User: The target is an ASCH domain-containing protein from the Patescibacteria group.

Target sequence: MKTLKFDEKFVGPILAGEKTNTWRLFDEKNLKTGDEIEFINKQTGETFAKAKLTDVFEKPFKDLTPEDFEGHEKFPSEKEMFETYSKYYGKQVSSQTPVKIIHFKLL

Starting nanobody, numbered sequentially along the chain: QVQLQESGGGLVQAGGSLRLSCAASGNIKRIYIMGWYRQAPGKEREFVAAITRDGVTGYADSVKGRFTISRDNAKNTVYLQMNSLKPEDTAVYYCASNQGEYWGQGTQVTVSS

Here is the predicted structure of the unmutated complex.
């Protein structure tokens, strides 16, 4: 079973139906539309939901549209967004970096 | 089809408690999450709490530590225990299944100062 880990702060918004979109960089899990995924609380290691991926696609950050943010948390600025992901992945992130956009529905 | 029936709303003094119930009937096997949302006059509907089929719970920050969601599987019923109520908790509380595929009619909660 493929899994996705989330910071505990996202558990509530995901269960609420407010967060329905997650972004992943440098993804090697080969996630595809239609996959059934377990969502893991990163802090506890516990499964908190099961989901079906309803749309999975990839584009560079520079090509993001307002629609790509629907159901996703916002950042104070583009600079802070790139810094956040660079710190998280330990790699340089820029407007040219591909981002995998993953829409999901809880099961 | 799923039907949701709320009960337990009413008028209560600030600092008081209420317990809301939501009984589910119909095609309940398709329900994977049940929750409570609320809407105050002039405001958008907001998430309050949810519980999954597996018993995992989630809460809005504004109610964490004061509200507890639970379920009784034998009765297909979800409860919201609301403690330390504040005037700001005044709203119509709606039960929802599957994040809003089905909604109850709502029950009024009024917290007086």
């Amino acid at each position: 079973m493929k899994t996705l880990k989330f910071d505990e702060k996202f558990v509530g918004p995901i269960l609420a139906g407010e967060k329905t979109n997650t972004w992943r960089l440098f993804d090697e899990k080969n996630l595809k539309t239609g996959d059934e995924i377990e969502f893991i609380n990163k802090q506890t290691g516990e499964t908190f939901a099961k989901a079906k991926l309803t749309d999975v696609f990839e584009k560079p950050f520079k090509d993001l549209t307002p629609e790509d943010f629907e159901g996703h948390e916002k950042f104070p600025s583009e600079k802070e967004m790139f810094e956040t992901y660079s710190k998280y992945y330990g790699k340089q992130v820029s407007s040219q970096t591909p981002v995998k956009i993953i829409h999901f529905k809880l099961l | 089809q799923v039907q949701l029936q709320e009960s337990g709303g009413g008028l209560v003094q600030a600092g008081g408690s209420l317990r809301l119930s939501c009984a589910a009937s119909g095609n309940i096997k398709r329900i994977y999450i049940m929750g409570w949302y609320r809407q105050a006059p002039g405001k958008e509907r907001e998430f309050v709490a949810a519980i999954t089929r597996d018993g995992v719970t989630g809460y809005a920050d504004s109610v964490k530590g004061r509200f507890t969601i639970s379920r009784d599987n034998a009765k297909n019923t979800v409860y919201l225990q609301m403690n330390s109520l504040k005037p700001e908790d005044t709203a119509v509380y709606y039960c929802a299944s599957n994040q809003g595929e089905y909604w109850g009619q709502g029950t009024q909660v009024t917290v007086s100062s």

Advisor: All structures and effects described here are computed predictions, assessed at the binding interface, rather than measurements.

User: What does A50→L do in the nanobody's CDR2?

Advisor: It is expected to hurt badly. A50 only grazes the target's L15, and with leucine there is no reliable bound model. The larger side chain may simply not fit.

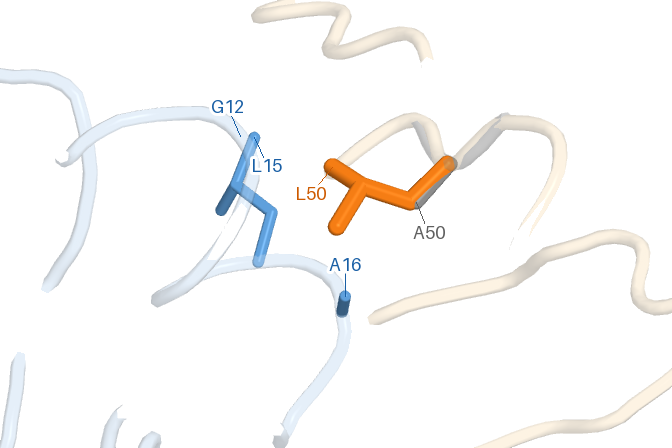
A50→L on the parent's pose near target G12, L15 and A16, with the old side chain gray, the new one orange and target residues blue. Dashes in these pictures mark polar contacts in a single prediction; the description keeps to bonds found in a majority of the models.

User: What about V56→A with G58→I, both in CDR2?

Advisor: The calculation strongly disfavors the pair. In the parent, V56 rests against the target's F48, and G58 brushes its L15. The mutant cannot be placed confidently. Lost packing at 56 or crowding at 58 could be responsible.

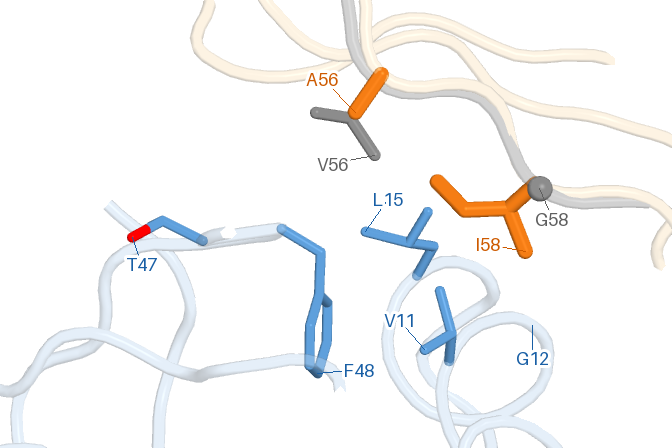
V56→A and G58→I on the parent's pose, with target V11, G12, L15, T47 and F48.

User: And T57→F, between those two?

Advisor: This mutant is far inferior by the score. T57 hardly reaches the target's L15, and phenylalanine leaves the binding pose uncertain. So slight a contact does not explain the loss.

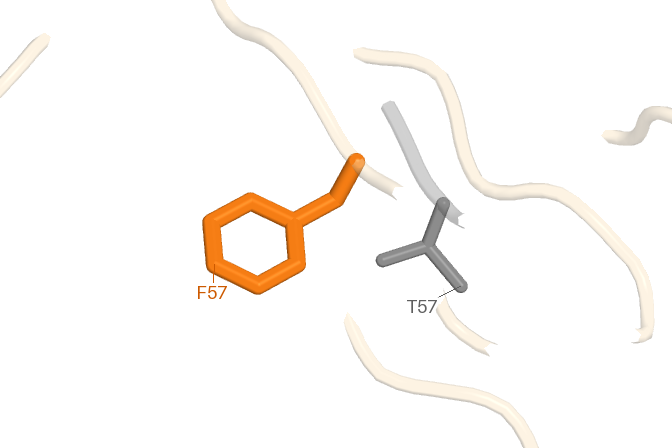
T57→F, with no target residue near enough to draw.

User: How does Y32→N with I33→L fare in CDR1?

Advisor: The modelled interaction gets much weaker. Y32 lies against the target's L106 and L107 and hydrogen-bonds to the L106 backbone, while I33 touches its L15. No dependable pose remains. Removing the ring and reshaping its neighbor may each disturb hydrophobic packing, but their effects cannot be separated here.

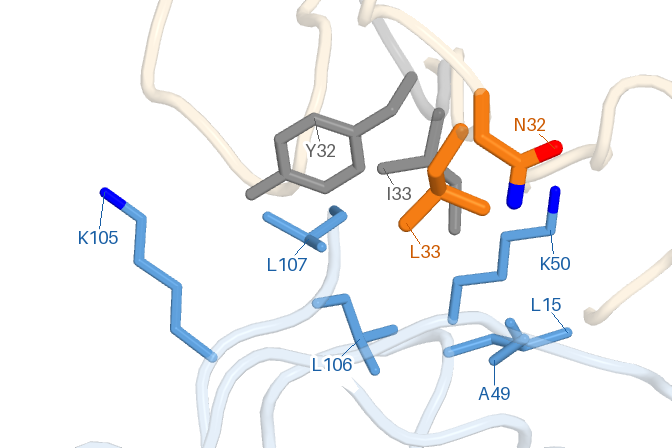
Y32→N and I33→L, with target L15, A49, K50 and K105 to L107.

User: What happens with Q99→N in CDR3?

Advisor: It is expected to hurt a great deal. Q99 hydrogen-bonds to the backbone of target I14 and L15 and nestles against A16, G17 and L106. The mutant has no convincing pose. Asparagine keeps the amide but is one carbon shorter, so it probably cannot reach the same backbone atoms.

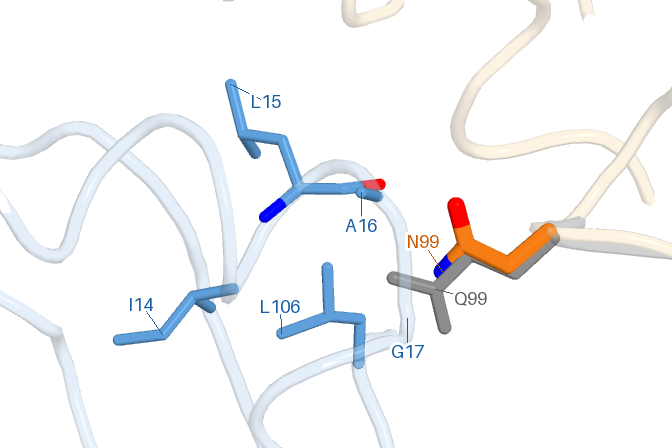
Q99→N on the parent's pose, with target I14 to G17 and L106.

User: Suppose Y32→F is combined with V56→E?

Advisor: That combination is heavily disfavored by the calculation, and its placement is unresolved. Phenylalanine lacks the hydroxyl of Y32, which in the parent bonds to the target's L106 backbone. Glutamate puts a charge where valine meets the target's greasy F48. Either could contribute.

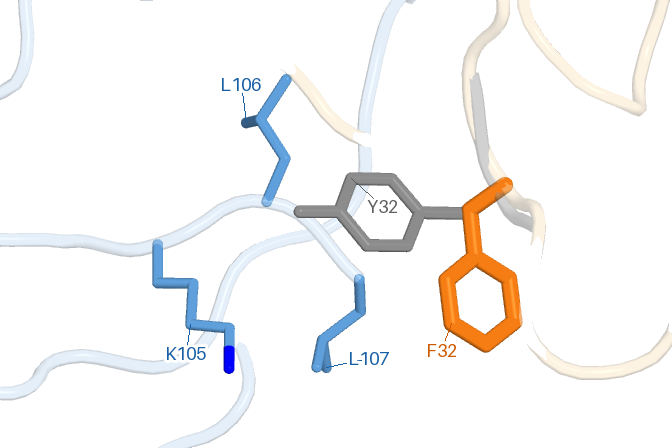
Y32→F on the parent's pose, with target K105, L106 and L107.

User: What does V56→Y do?

Advisor: The modelled interaction gets stronger. Valine reaches only the target's F48, whereas tyrosine spreads across T47, F48 and A49, and that broader coverage plausibly accounts for the gain. In the nanobody's framework, Y37 picks up packing with target A16, and F47 with G12 and L15, although Y32 loses its hydrogen bond to L106. This mutant becomes the parent.

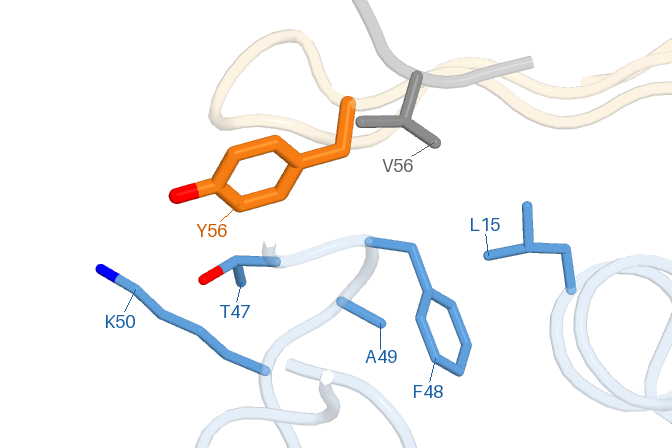
V56→Y, with target L15 and T47 to K50.

User: And Y56→I from there?

Advisor: By the score, it is far inferior to the new parent. Isoleucine, like valine, touches only the target's F48. Nanobody F47 loses target L15, and salt bridges from nanobody D54 and K64 to target K50 and E8, respectively, disappear. Hydrophobicity alone seems insufficient without the ring's reach.

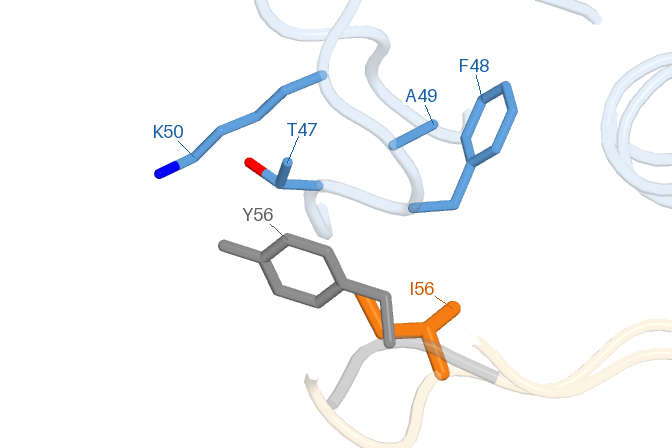
Y56→I, with target T47 to K50.

User: What about Y32→F together with G58→A?

Advisor: The pair is expected to help. F32 keeps tyrosine's packing on target L106 and L107, and the new methyl of A58 makes firmer contact with L15. Nanobody T52 also gains L15, and Y56 gains V11 and L15 while releasing T47. The F47 contact with L15 and the D54 salt bridge are lost.

The hydroxyl at 32 may be dispensable, since its bond is already absent in the parent, and alanine may fill a small gap. Neither substitution can take sole credit, and both are carried forward.

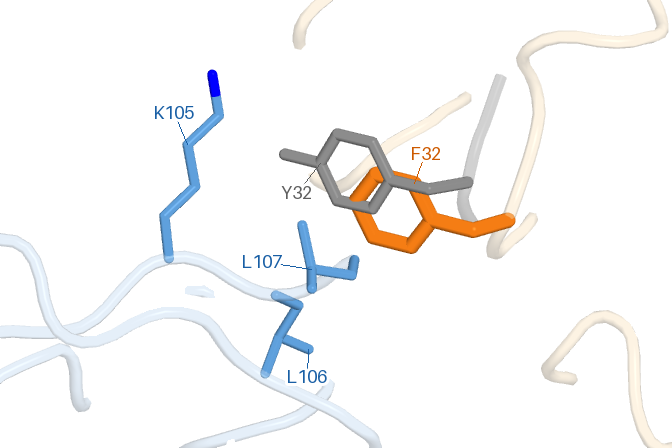
Y32→F, with target K105, L106 and L107.

User: How does D54→N in CDR2 turn out?

Advisor: The calculation favors it. D54 has no consistent partner in this parent, while N54 hydrogen-bonds to the target's T47 backbone. Unlike a charged aspartate, the amide can donate a hydrogen bond, which may suit this spot.

The pose also shifts, so the gain may extend beyond that bond. Nanobody R30 forms a salt bridge with target E36, F32 moves its packing from target L106 and L107 to A49 and K50, and Y37 gives up its bond to the target's A16 backbone. This is now the parent.

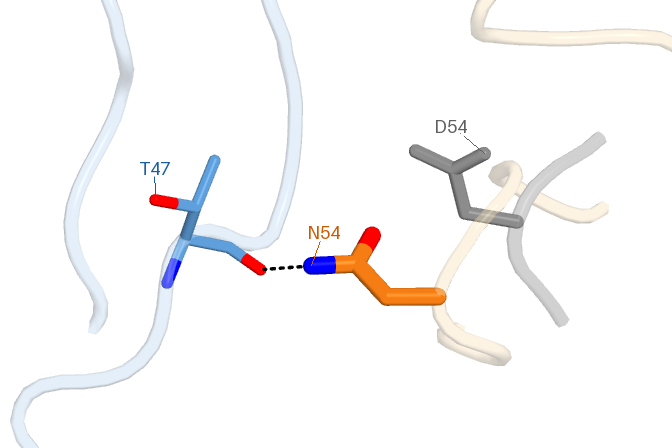
D54→N, with target T47.

User: What follows from R30→L with F32→V in CDR1?

Advisor: The modelled interaction weakens sharply. L30 cannot replace the salt bridge to target E36 and finds no lasting contact. V32 sits on target L106 and L107 instead of A49 and K50. Nanobody residues 32 and 33 lose their backbone bonds to L107, and T52 loses its hold on target F48. Gains elsewhere, including the restored Y37 bond, apparently fall short, and the blame cannot be divided between the substitutions.

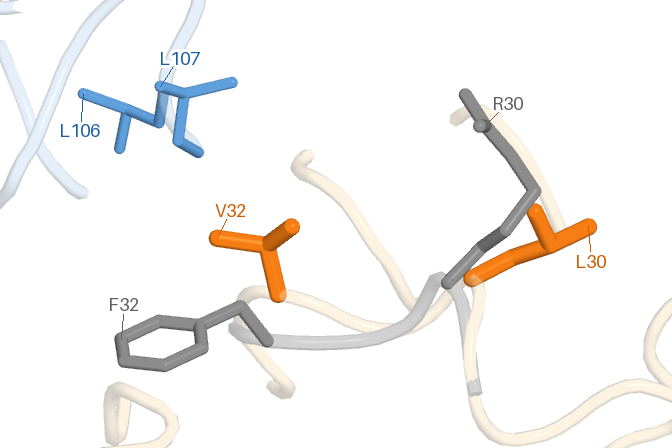
F32→V and R30→L, with the parent laid onto the mutant's pose beside target L106 and L107.

User: And Y56→D?

Advisor: It is expected to hurt severely. In this parent, Y56 packs against target V11, E46 and F48 and hydrogen-bonds to N41, T44 and E46. Aspartate retains V11 and N41 but comes up against the target's E8, where the like charges probably repel. The pose shifts, and the R30 salt bridge and the I33 backbone bond break.

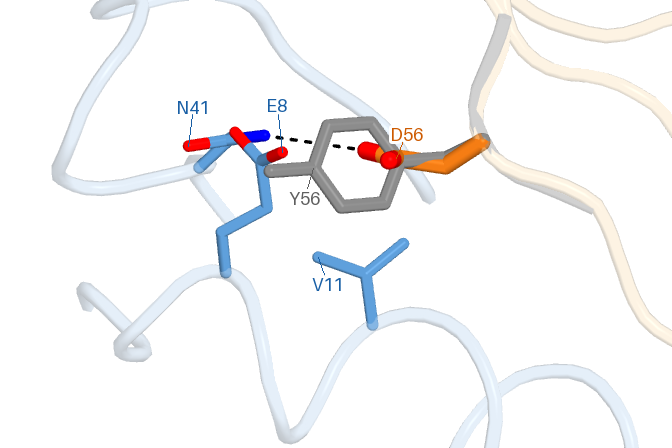
Y56→D, with the parent laid onto the mutant's pose beside target E8, V11 and N41.

User: What does I33→L do alone?

Advisor: The calculation disfavors it by a wide margin. I33 packs between target L15 and L106 and bonds backbone to backbone with L107, but leucine keeps only L15. The R30 salt bridge and the T52 contacts with target F48 also vanish. These side chains are isomers, so shape seems to matter: isoleucine's branch near the backbone may support the pairing with L107.

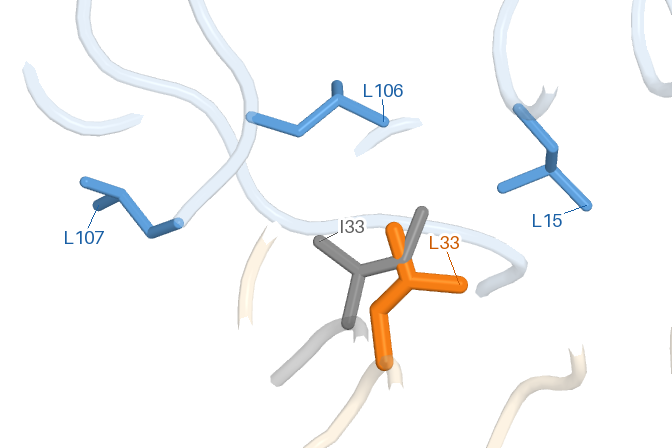
I33→L, with target L15, L106 and L107.

User: How about F32→L with Q99→N?

Advisor: The mutant is greatly inferior by the score and has no trustworthy pose. It replaces the ring lying on target A49 and K50 and shortens the amide bonded to the I14 and L15 backbone. Q99→N alone is costly in the starting design, so it may suffice here, leaving leucine's effect unknown.

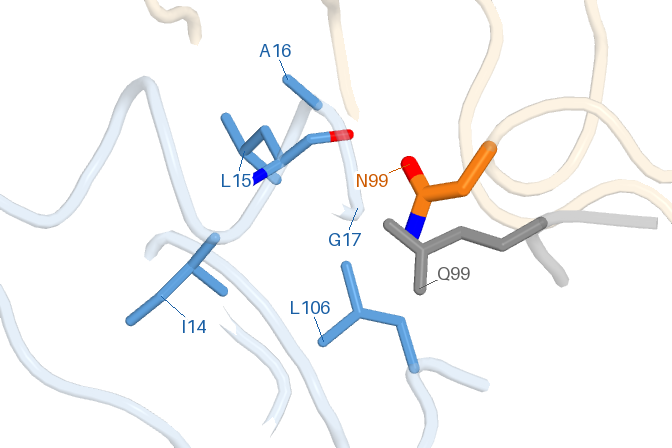
Q99→N, with target I14 to G17 and L106.

User: And F32→A with T52→H?

Advisor: The modelled interaction becomes far weaker, with no well-defined complex. Alanine removes the ring from target A49 and K50. In CDR2, T52 fits against target L15 and F48 and bonds to the F48 backbone, where histidine may be too bulky. Either substitution could be at fault.

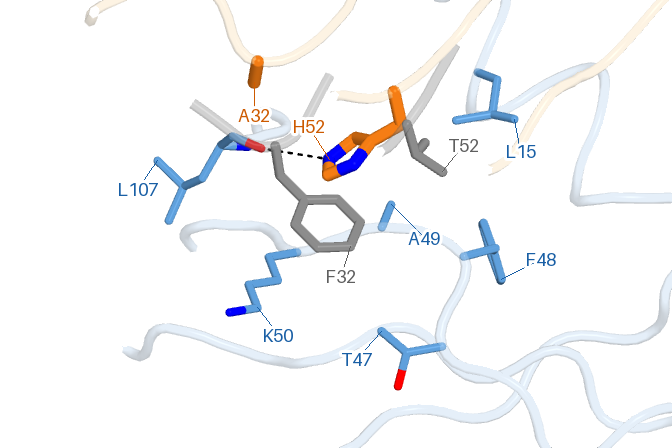
T52→H and F32→A, with target L15, T47 to K50 and L107.

User: What does F32→I do by itself?

Advisor: It is expected to hurt substantially. Like valine, isoleucine settles on target L106 and L107 rather than A49 and K50. Nanobody residues 32 and 33 lose their backbone bonds to L107, I33 leaves L106, and the R30 salt bridge breaks. This single substitution suggests that the flat ring helps hold CDR1 in place.

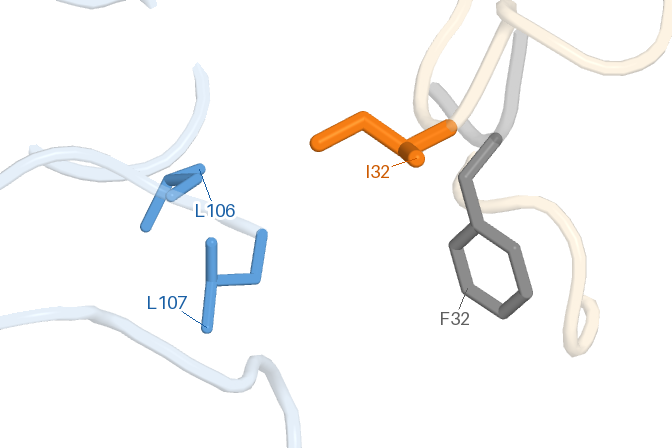
F32→I, with the parent laid onto the mutant's pose beside target L106 and L107.

User: Which design is best overall, and what does this target want?

Advisor: The best carries Y32→F, D54→N, V56→Y and G58→A. Its predicted interaction is far stronger than the starting design's, and its interface is modelled with confidence.

Final sequence: QVQLQESGGGLVQAGGSLRLSCAASGNIKRIFIMGWYRQAPGKEREFVAAITRNGYTAYADSVKGRFTISRDNAKNTVYLQMNSLKPEDTAVYYCASNQGEYWGQGTQVTVSS

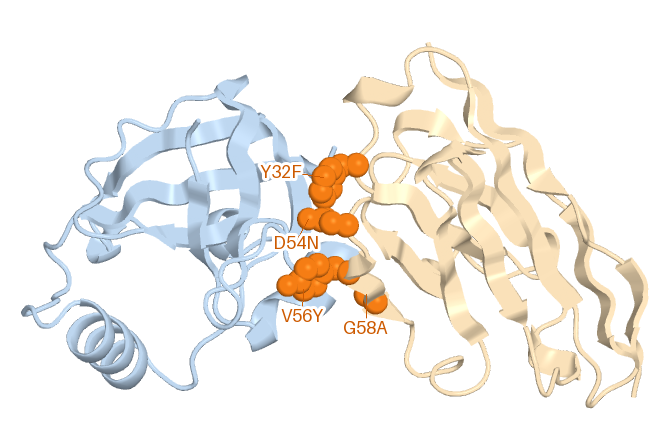
The final complex, with the target pale blue, the nanobody pale orange and side chains that differ from the start as orange spheres.

The predictions favor a nanobody that surrounds the target's L15 and F48 and bonds to the exposed backbone nearby. In CDR1, that means an aromatic ring at 32 and isoleucine at 33, both pairing with the target's L107 backbone. In CDR2, they favor tyrosine at 56, for packing and hydrogen bonds together, and a neutral amide at 54. Small residues appear to suit 50, 52 and 58, beside target L15, though the evidence at 52 and 58 comes only from paired substitutions.

In CDR3, position 99 seems to need glutamine's length to reach the backbone of target I14 and L15. Nanobody R30 and E101 add salt bridges to target E36 and K105, respectively, though neither is tested alone.

The calculation disfavors extra bulk at 50 or 57, aliphatic replacements for the rings at 32 and 56, a negative charge at 56, and even the conservative-looking I33→L and Q99→N.